The target is thymidylate kinase from Gemmataceae.

Target sequence: MFFSLDGLDGTGKSTQCRLLVDWLNATGYPATGCIDPGGTELGAKIRSLLLDNRQQMHVRTEALLFMASRAELVETVIRPALEAGRIVISDRYLLANVVYQGHAGDLDPDALWSIGSFSTHGMNPDHIFLLDLPSDQAHQRLVRPHDRMEAKGSTFRERVRQGFLREASRRPDQITIVDASAEIDVVFANLQQLIRPFLER

Starting minibinder: METYEEFMNREARKGLGFLKELKEAIKENPETEGDEEFVEDLEYMIEHADDYDDQFEYMMGQNLSDLSPENRERYSELFDKYY

Folding the sequences together gives this model.
């Protein structure tokens, strides 16, 4: 069984991923987390290319590097874990690629879904949990001291949030919006409630 | 075989080491207001971005065009040291 958590930075995705993996393991459901991009030796090298701000990177190149990292993660981490009967919880997956590089980044979202389906060999989460905050609240958790780019960054972050919400409305059976404005323990309890029906199947 | 948590911790330590060393190098050689602003962004990130995912997205969003040419070279040297 495969789940992913997504949303803007500052919504608590990695915290919730850790809490969920710990909870599943503690309650008798073998589980592992993974992170996208990265999560493999090759993925770590790809991640370093994405972090390298010394050269401008075309958005199409950026999108394909994310896809390459995900392809390796799927075949060397996710698929083997699922075949071993483990639950996988990914800290981001294909949806983030579609939203950041597509809806917010000028690439065609449908082309990215198609390329992503090829890159993952059709490996999709059974469900996606979208942690949602207004972009100004998520940004406040990561406030930068010198932001003459604050208005530009705020516009981009709002495009990202709207991209996530648009994809959620297109795929209501696959993507559940989770209110991330609540306290960490409340968000965690909500995620547990949403996951429990899948554990009973 | 490295666990998810071991991977996150290793990458977070590598990123933190890069950011801390970069901050000190620029702080010792500020040439422009852009260099000083970049140091302040680094100080904030080192102190407040506790999360691997938040560190990654923060680092991807950095704009090197505001660094002086000498501090861009220091960035490049340190980046290659860590990555």
């Amino acid at each position: 069984m495969f789940f992913s958590l997504d949303g803007l930075d500052g919504t608590g995705k990695s915290t919730q991923c850790r809490l969920l993996v710990d909870w599943l393991n503690a309650t008798g459901y073998p589980a592992t987390g993974c992170i996208d991009p990265g999560g493999t030796e090759l993925g770590a090298k790809i991640r370093s290319l994405l972090l390298d701000n010394r050269q401008q990177m075309h958005v199409r190149t950026e999108a394909l590097l994310f896809m390459a990292s995900r392809a390796e993660l799927v075949e060397t981490v996710i698929r083997p874990a699922l075949e071993a009967g483990r639950i996988v919880i990914s800290d981001r997956y294909l949806l983030a690629n579609v939203v950041y590089q597509g809806h917010a980044g000028d690439l065609d979202p449908d082309a990215l879904w198609s390329i992503g389906s090829f890159s993952t060999h059709g490996m999709n989460p059974d469900h996606i949990f979208l942690l949602d905050l207004p972009s100004d609240q998520a940004h406040q958790r990561l406030v930068r001291p010198h932001d003459r780019m604050e208005a530009k960054g705020s516009t981009f972050r709002e495009r990202v949030r709207q991209g996530f919400l648009r994809e959620a409305s297109r795929r209501p059976d696959q993507i559940t919006i989770v209110d991330a404005s609540a306290e960490i323990d409340v968000v965690f309890a909500n995620l547990q409630q949403l996951i429990r029906p899948f554990l009973e199947r | 075989m490295e666990t998810y948590e071991e991977f996150m911790n290793r990458e977070a330590r590598k990123g933190l080491g890069f950011l801390k060393e970069l901050k000190e190098a620029i702080k010792e050689n500020p040439e422009t207001e852009g260099d000083e602003e970049f140091v302040e962004d680094l100080e904030y990130m080192i102190e407040h971005a506790d999360d691997y995912d938040d560190q990654f997205e923060y680092m991807m969003g950095q704009n090197l065009s505001d660094l002086s040419p000498e501090n861009r070279e220091r960035y490049s040297e340190l980046f290659d040291k860590y990555y």

All structures and changes in binding below were computed, and none was checked by measurement.

## Mutant 1

Asp41Tyr + Asp54Ser + Phe79Val + Tyr83Phe ranked worse than the starting design, which stayed the baseline. Binder Tyr41 reached target Met149, but positions 79 and 83 both lost target Leu51. The binder also shifted, breaking its Glu11 salt bridge to target Arg47, so the blame could not be pinned on one replacement.

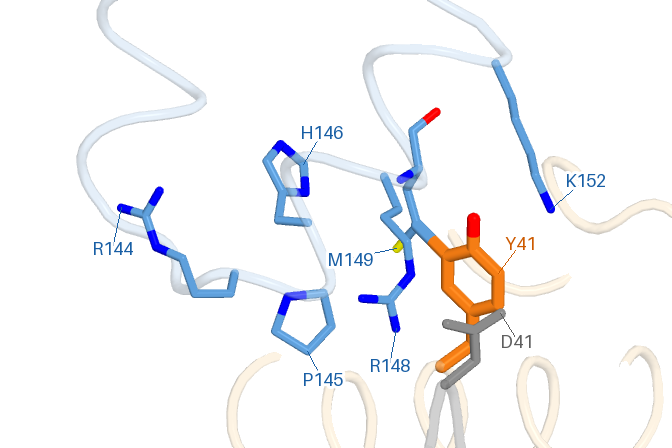
Asp41Tyr near target Arg144, His146 and Met149, with the old side chain gray, the new one orange and target residues blue. Dashes in these pictures mark polar contacts in a single prediction; some don't hold up in repeat predictions, and the text doesn't count them.

## Mutant 2

Phe7Glu was expected to enhance affinity and became the baseline. In the binder's first helix, Phe7 had rested against target Ile35, Gly38, Gly39 and Ala44. Glutamate kept the Ile35 contact, hydrogen-bonded to the Gly39 backbone and formed a salt bridge with target Arg47. It probably satisfied polar groups that a phenyl ring could not.

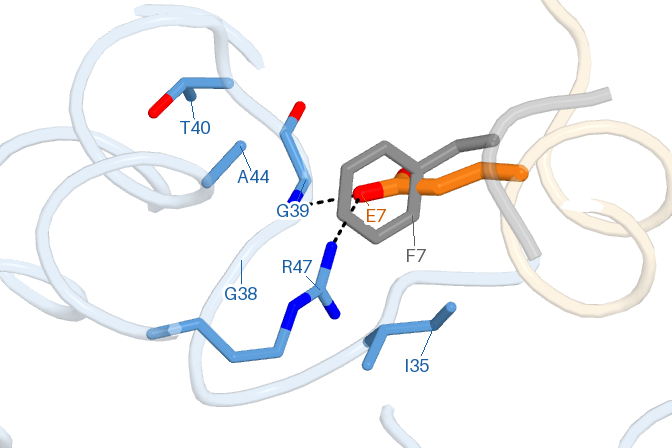
Phe7Glu beside target Ile35, Gly39 and Arg47.

## Mutant 3

Glu11Val + Asp54Pro was predicted to bind far worse. Valine gave up the salt bridge to target Arg47, proline lost a hydrogen bond to the target's Gly10 backbone, and the binder moved. Neither side chain could replace a carboxylate's polar interactions.

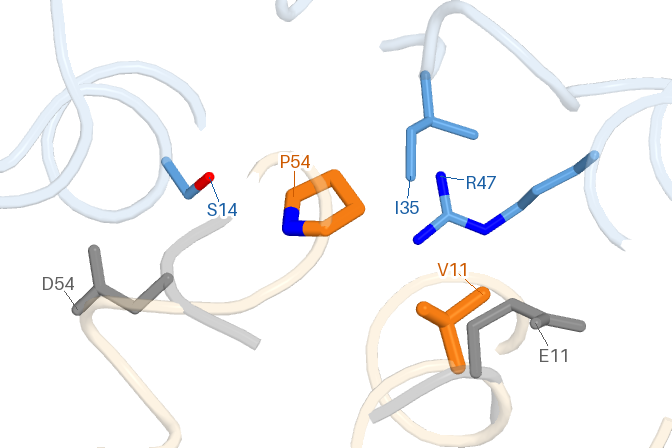
Glu11Val + Asp54Pro with target Ser14, Ile35 and Arg47, the old binder overlaid on the new pose.

## Mutant 4

Met8Thr ranked about the same and was not kept. This first-helix position traded packing against target Ile35 for a hydrogen bond to target Arg18, apparently an even exchange.

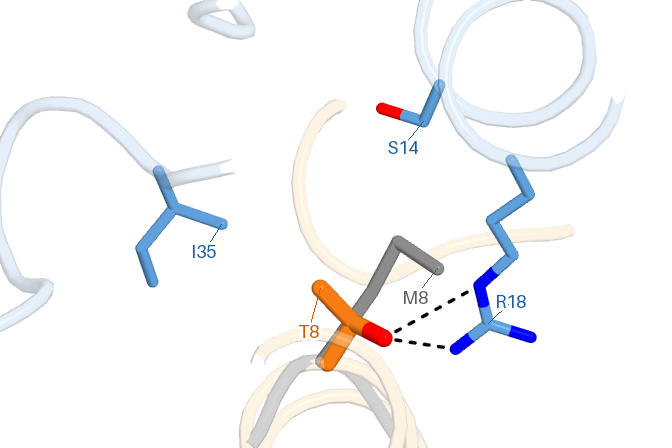
Met8Thr near target Ser14, Arg18 and Ile35.

## Mutant 5

Tyr4Asp + Tyr44Trp + Met45Phe + Tyr83Phe ranked far worse. Binder Tyr4 had covered target Cys17 and Gly33 through Ile35, Tyr44 and Met45 had met target Leu142, and Tyr83 had touched target Leu51. The mutant could not be placed reliably, leaving no new contacts to explain the result.

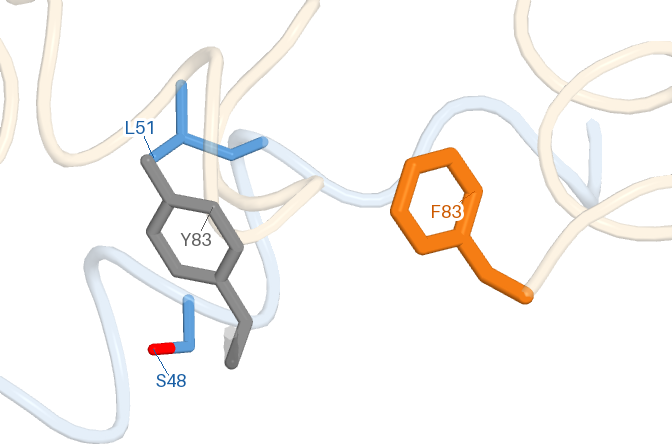
Tyr83Phe near target Ser48 and Leu51, with the mutant overlaid on the baseline pose.

## Mutant 6

Met8Val + Gln62Leu was predicted to bind far better, and both replacements were carried forward. Binder Val8 only grazed target Ile35, where methionine had packed. Loop residue 62, previously hardly engaged, made a backbone hydrogen bond to target Asn53. Leucine may have favored a suitable loop shape, but neither replacement was tested alone.

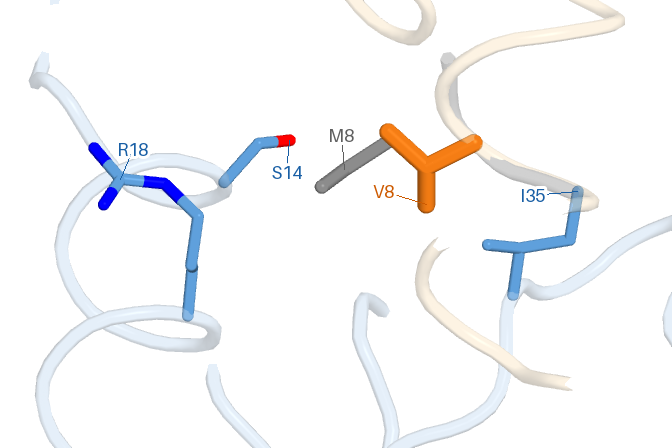
Met8Val near target Ser14, Arg18 and Ile35.

## Mutant 7

Glu37Tyr + Tyr52Asn + Phe56Leu + Tyr83His was expected to reduce affinity sharply. Binder position 37 lost its salt bridge to target Arg148, and 52 exchanged target Ser14, Ile35 and Asp91 for Thr15 and Arg18. Binder Leu56 no longer reached target Arg47 or Leu50, while His83 scarcely met target Leu51. These losses may have added up.

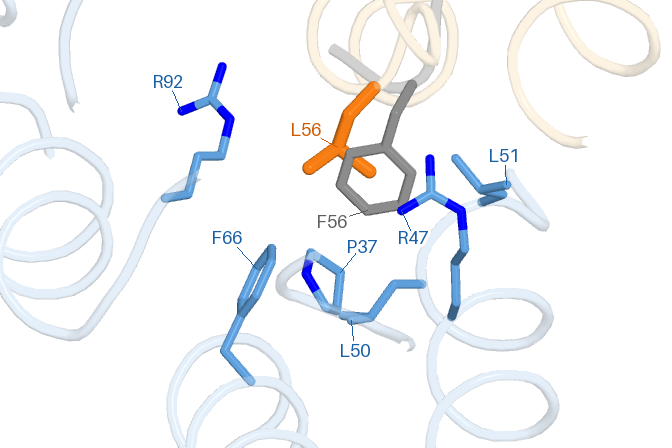
Phe56Leu among target Pro37, Leu50, Leu51 and Phe66.

## Mutant 8

Tyr4Phe + Phe56Val ranked worse. Binder Phe4 retained the packing on the target strand at Gly33 through Ile35. In the third helix, however, Val56 only brushed target Leu51, whereas phenylalanine had also contacted Pro37, Arg47, Leu50 and Phe66. Underfilling that largely hydrophobic pocket seemed the likelier cause.

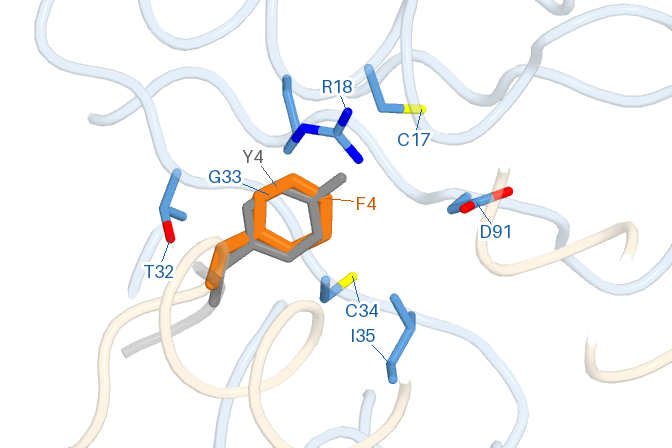
Tyr4Phe against target Cys17, Arg18 and Gly33 through Ile35.

## Mutant 9

Asp41Met + Asp80Glu was predicted to bind worse. Binder position 41 went from skimming target His146 to packing against Met149, and Glu80 preserved the salt bridge to target Arg54. The contacts did not explain the decline.

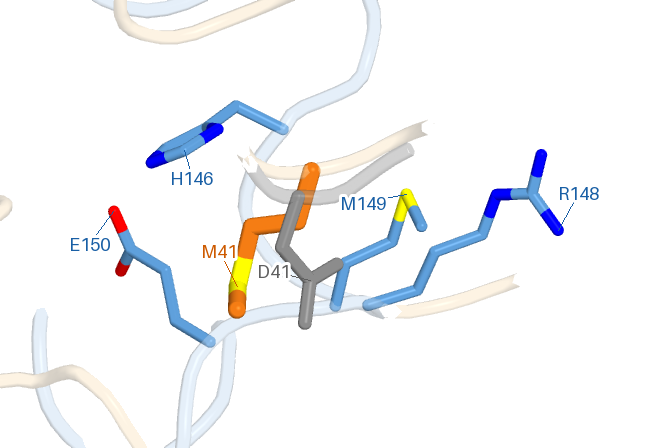
Asp41Met near target His146, Arg148 and Met149.

## Mutant 10

Val8Met + Tyr58Pro + Met60Lys + Ser76Asp ranked far worse. Binder Met8 regained target Ile35, and Lys60 and Asp76 formed salt bridges with target Glu62 and Arg54, respectively. But position 58 lost its hydrogen bond to target Asp9 and its packing on Leu142, and 60 lost target Phe66. Proline may also have disturbed the third helix.

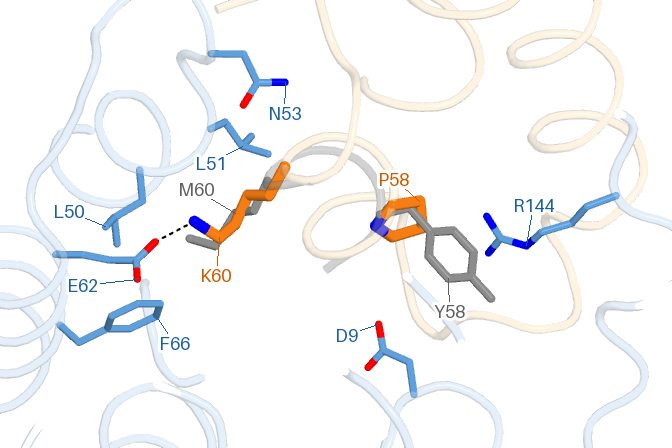
Tyr58Pro + Met60Lys with target Asp9, Leu51, Glu62 and Phe66.

## Mutant 11

Glu57Asp left predicted affinity essentially unchanged and was not adopted. The shorter acid kept the third helix's salt bridge to target Arg92 but lost its hydrogen bond and packing with target Tyr100, suggesting that those were dispensable.

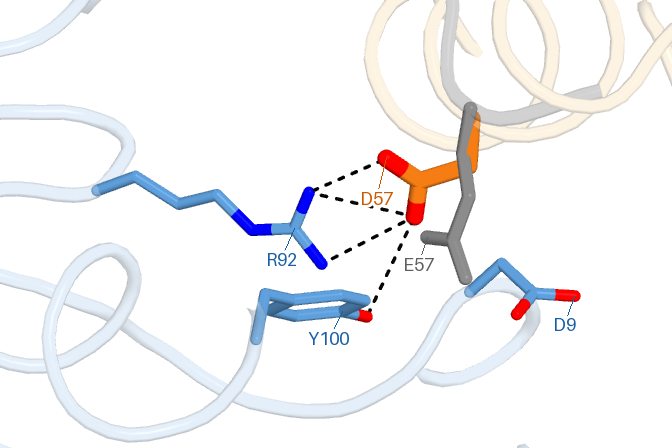
Glu57Asp beside target Asp9, Arg92 and Tyr100.

## Mutant 12

For Met60Trp + Phe79Asn, the prediction was far worse binding. Binder Trp60 still touched target Glu62 and Phe66, but swapped packing on Leu50 for a hydrogen bond to its backbone. In the fourth helix, Asn79 bonded to target Arg54 instead of covering Leu51 and Asp52. Tryptophan's bulk, the missing phenyl ring or both could have been responsible.

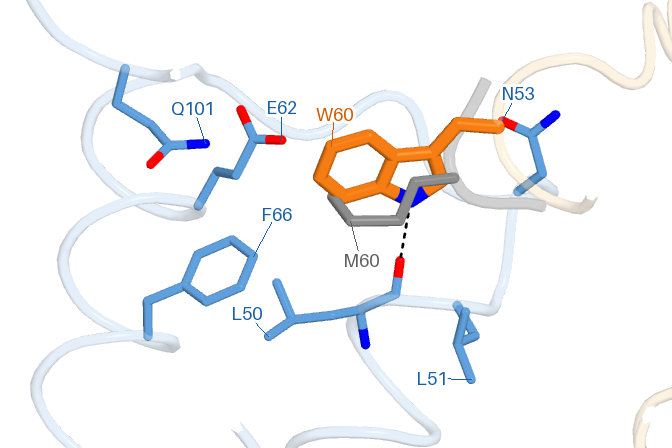
Met60Trp among target Leu50, Glu62 and Phe66.

## Mutant 13

Asp51His was expected to reduce affinity. Aspartate in this binder loop had rested on target Ser14, while histidine found no lasting partner, and neighboring binder Tyr52 lost target Ile35. Aspartate often caps a helix, so it may also have steadied the start of the third one.

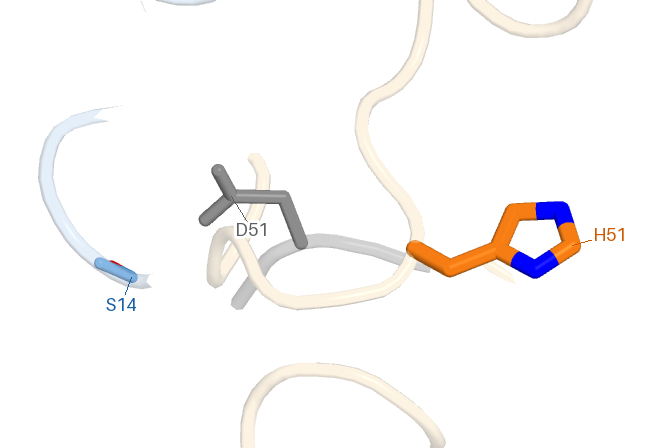
Asp51His next to target Ser14.

## Mutant 14

Asn9Asp + Arg13Lys + Gln55Leu + Glu57Asp ranked better, and all four entered the baseline. Binder position 9, previously unengaged, formed a salt bridge with target Arg18, while 13 and 55 still made no stable contact. Binder Asp57 again kept target Arg92 and lost Tyr100. Since Glu57Asp alone had been neutral, the new bridge was a plausible but unproven source of the gain.

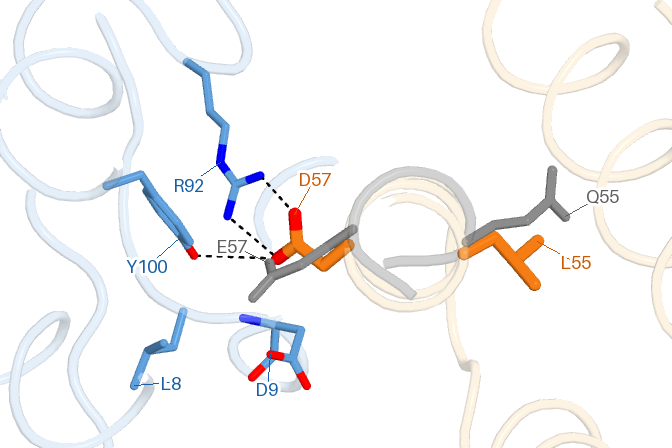
Gln55Leu + Glu57Asp with target Asp9, Arg92 and Tyr100.

## Mutant 15

Phe56Leu, this time alone, was predicted to bind worse. Phenylalanine had contacted target Pro37, Arg47, Leu51 and Phe66, but leucine reached only Leu51. Consistent with mutants 7 and 8, the pocket appeared to need the breadth of the ring as well as hydrophobicity.

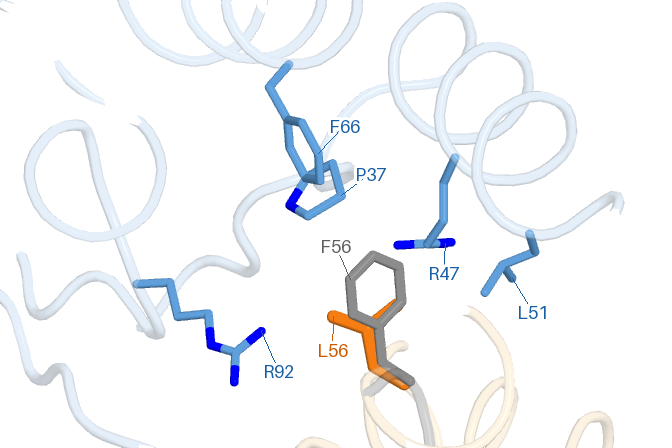
Phe56Leu among target Pro37, Arg47, Leu51 and Phe66.

## Mutant 16

Tyr4Lys + Glu7Asn + Arg10Ile + Glu40Arg ranked worse. The binder shifted, and position 4 left the target's Ile35 patch and its hydrogen bond with Asp91 for Val77. Binder position 7 lost target Ile35, Gly39 and Arg47, and 40 lost target His146. Removing binder Arg10's charge from beside target Arg47 evidently did not compensate.

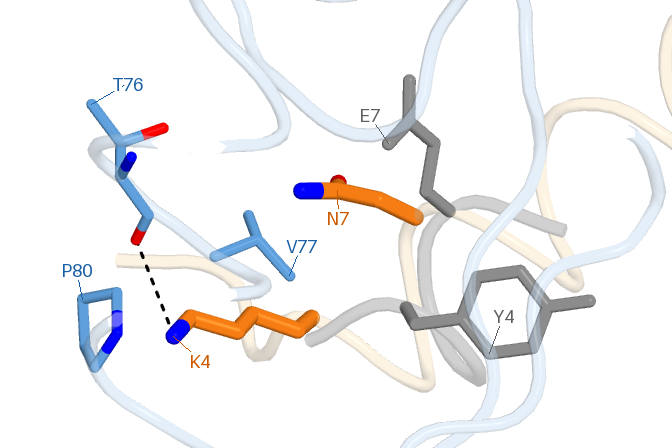
Tyr4Lys + Glu7Asn with target Thr76, Val77 and Pro80, the old binder overlaid on the new pose.

## Mutant 17

Glu7Gln + Val8His + Thr32Ile + Met45Ile was expected to reduce affinity. Binder His8 met target Ser14, and neither isoleucine engaged the target. Binder Gln7 kept target Ile35 but lost the Gly39 hydrogen bond and Arg47 salt bridge. That suggested the negative charge mattered, although the replacement was not isolated.

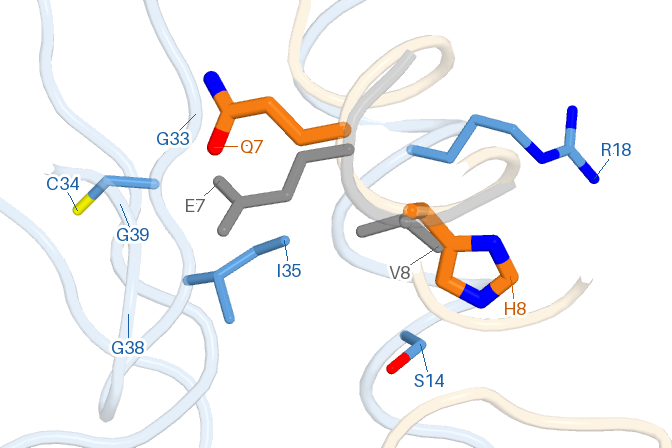
Glu7Gln + Val8His near target Ser14, Ile35 and Gly39.

## The resulting design

Mutant 14 was the best overall and ranked far better than the start. It carried Phe7Glu + Met8Val + Asn9Asp + Arg13Lys + Gln55Leu + Glu57Asp + Gln62Leu.

Final sequence: METYEEEVDREAKKGLGFLKELKEAIKENPETEGDEEFVEDLEYMIEHADDYDDLFDYMMGLNLSDLSPENRERYSELFDKYY

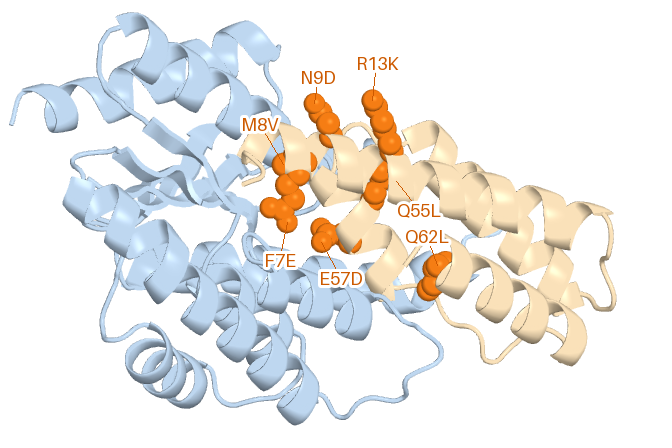
The final complex, with the target pale blue, the binder pale orange and side chains that differ from the start as orange spheres.

The predictions favored binder acids facing the target's arginines: Glu7 and Glu11 at Arg47, Asp9 at Arg18, either acid at position 57 against Arg92, and Asp80 at Arg54. Of these, Glu7 had the most direct support.

They also favored a hydrophobic center, with binder Phe56 between target Pro37, Leu51 and Phe66, and binder Met59, Met60, Phe79 and Tyr83 around that leucine. On either side, binder Tyr4 covered the target strand at Ile35, Asp51 held target Ser14, and the Leu62 backbone bonded to target Asn53. Leu62 was supported only as a pair with Val8.

The clearest things to avoid were a smaller side chain at binder position 56 and histidine at 51. Combined replacements also argued, less directly, against proline in the third helix, a charge at 4, a neutral amide at 7 and loss of the ring at 79.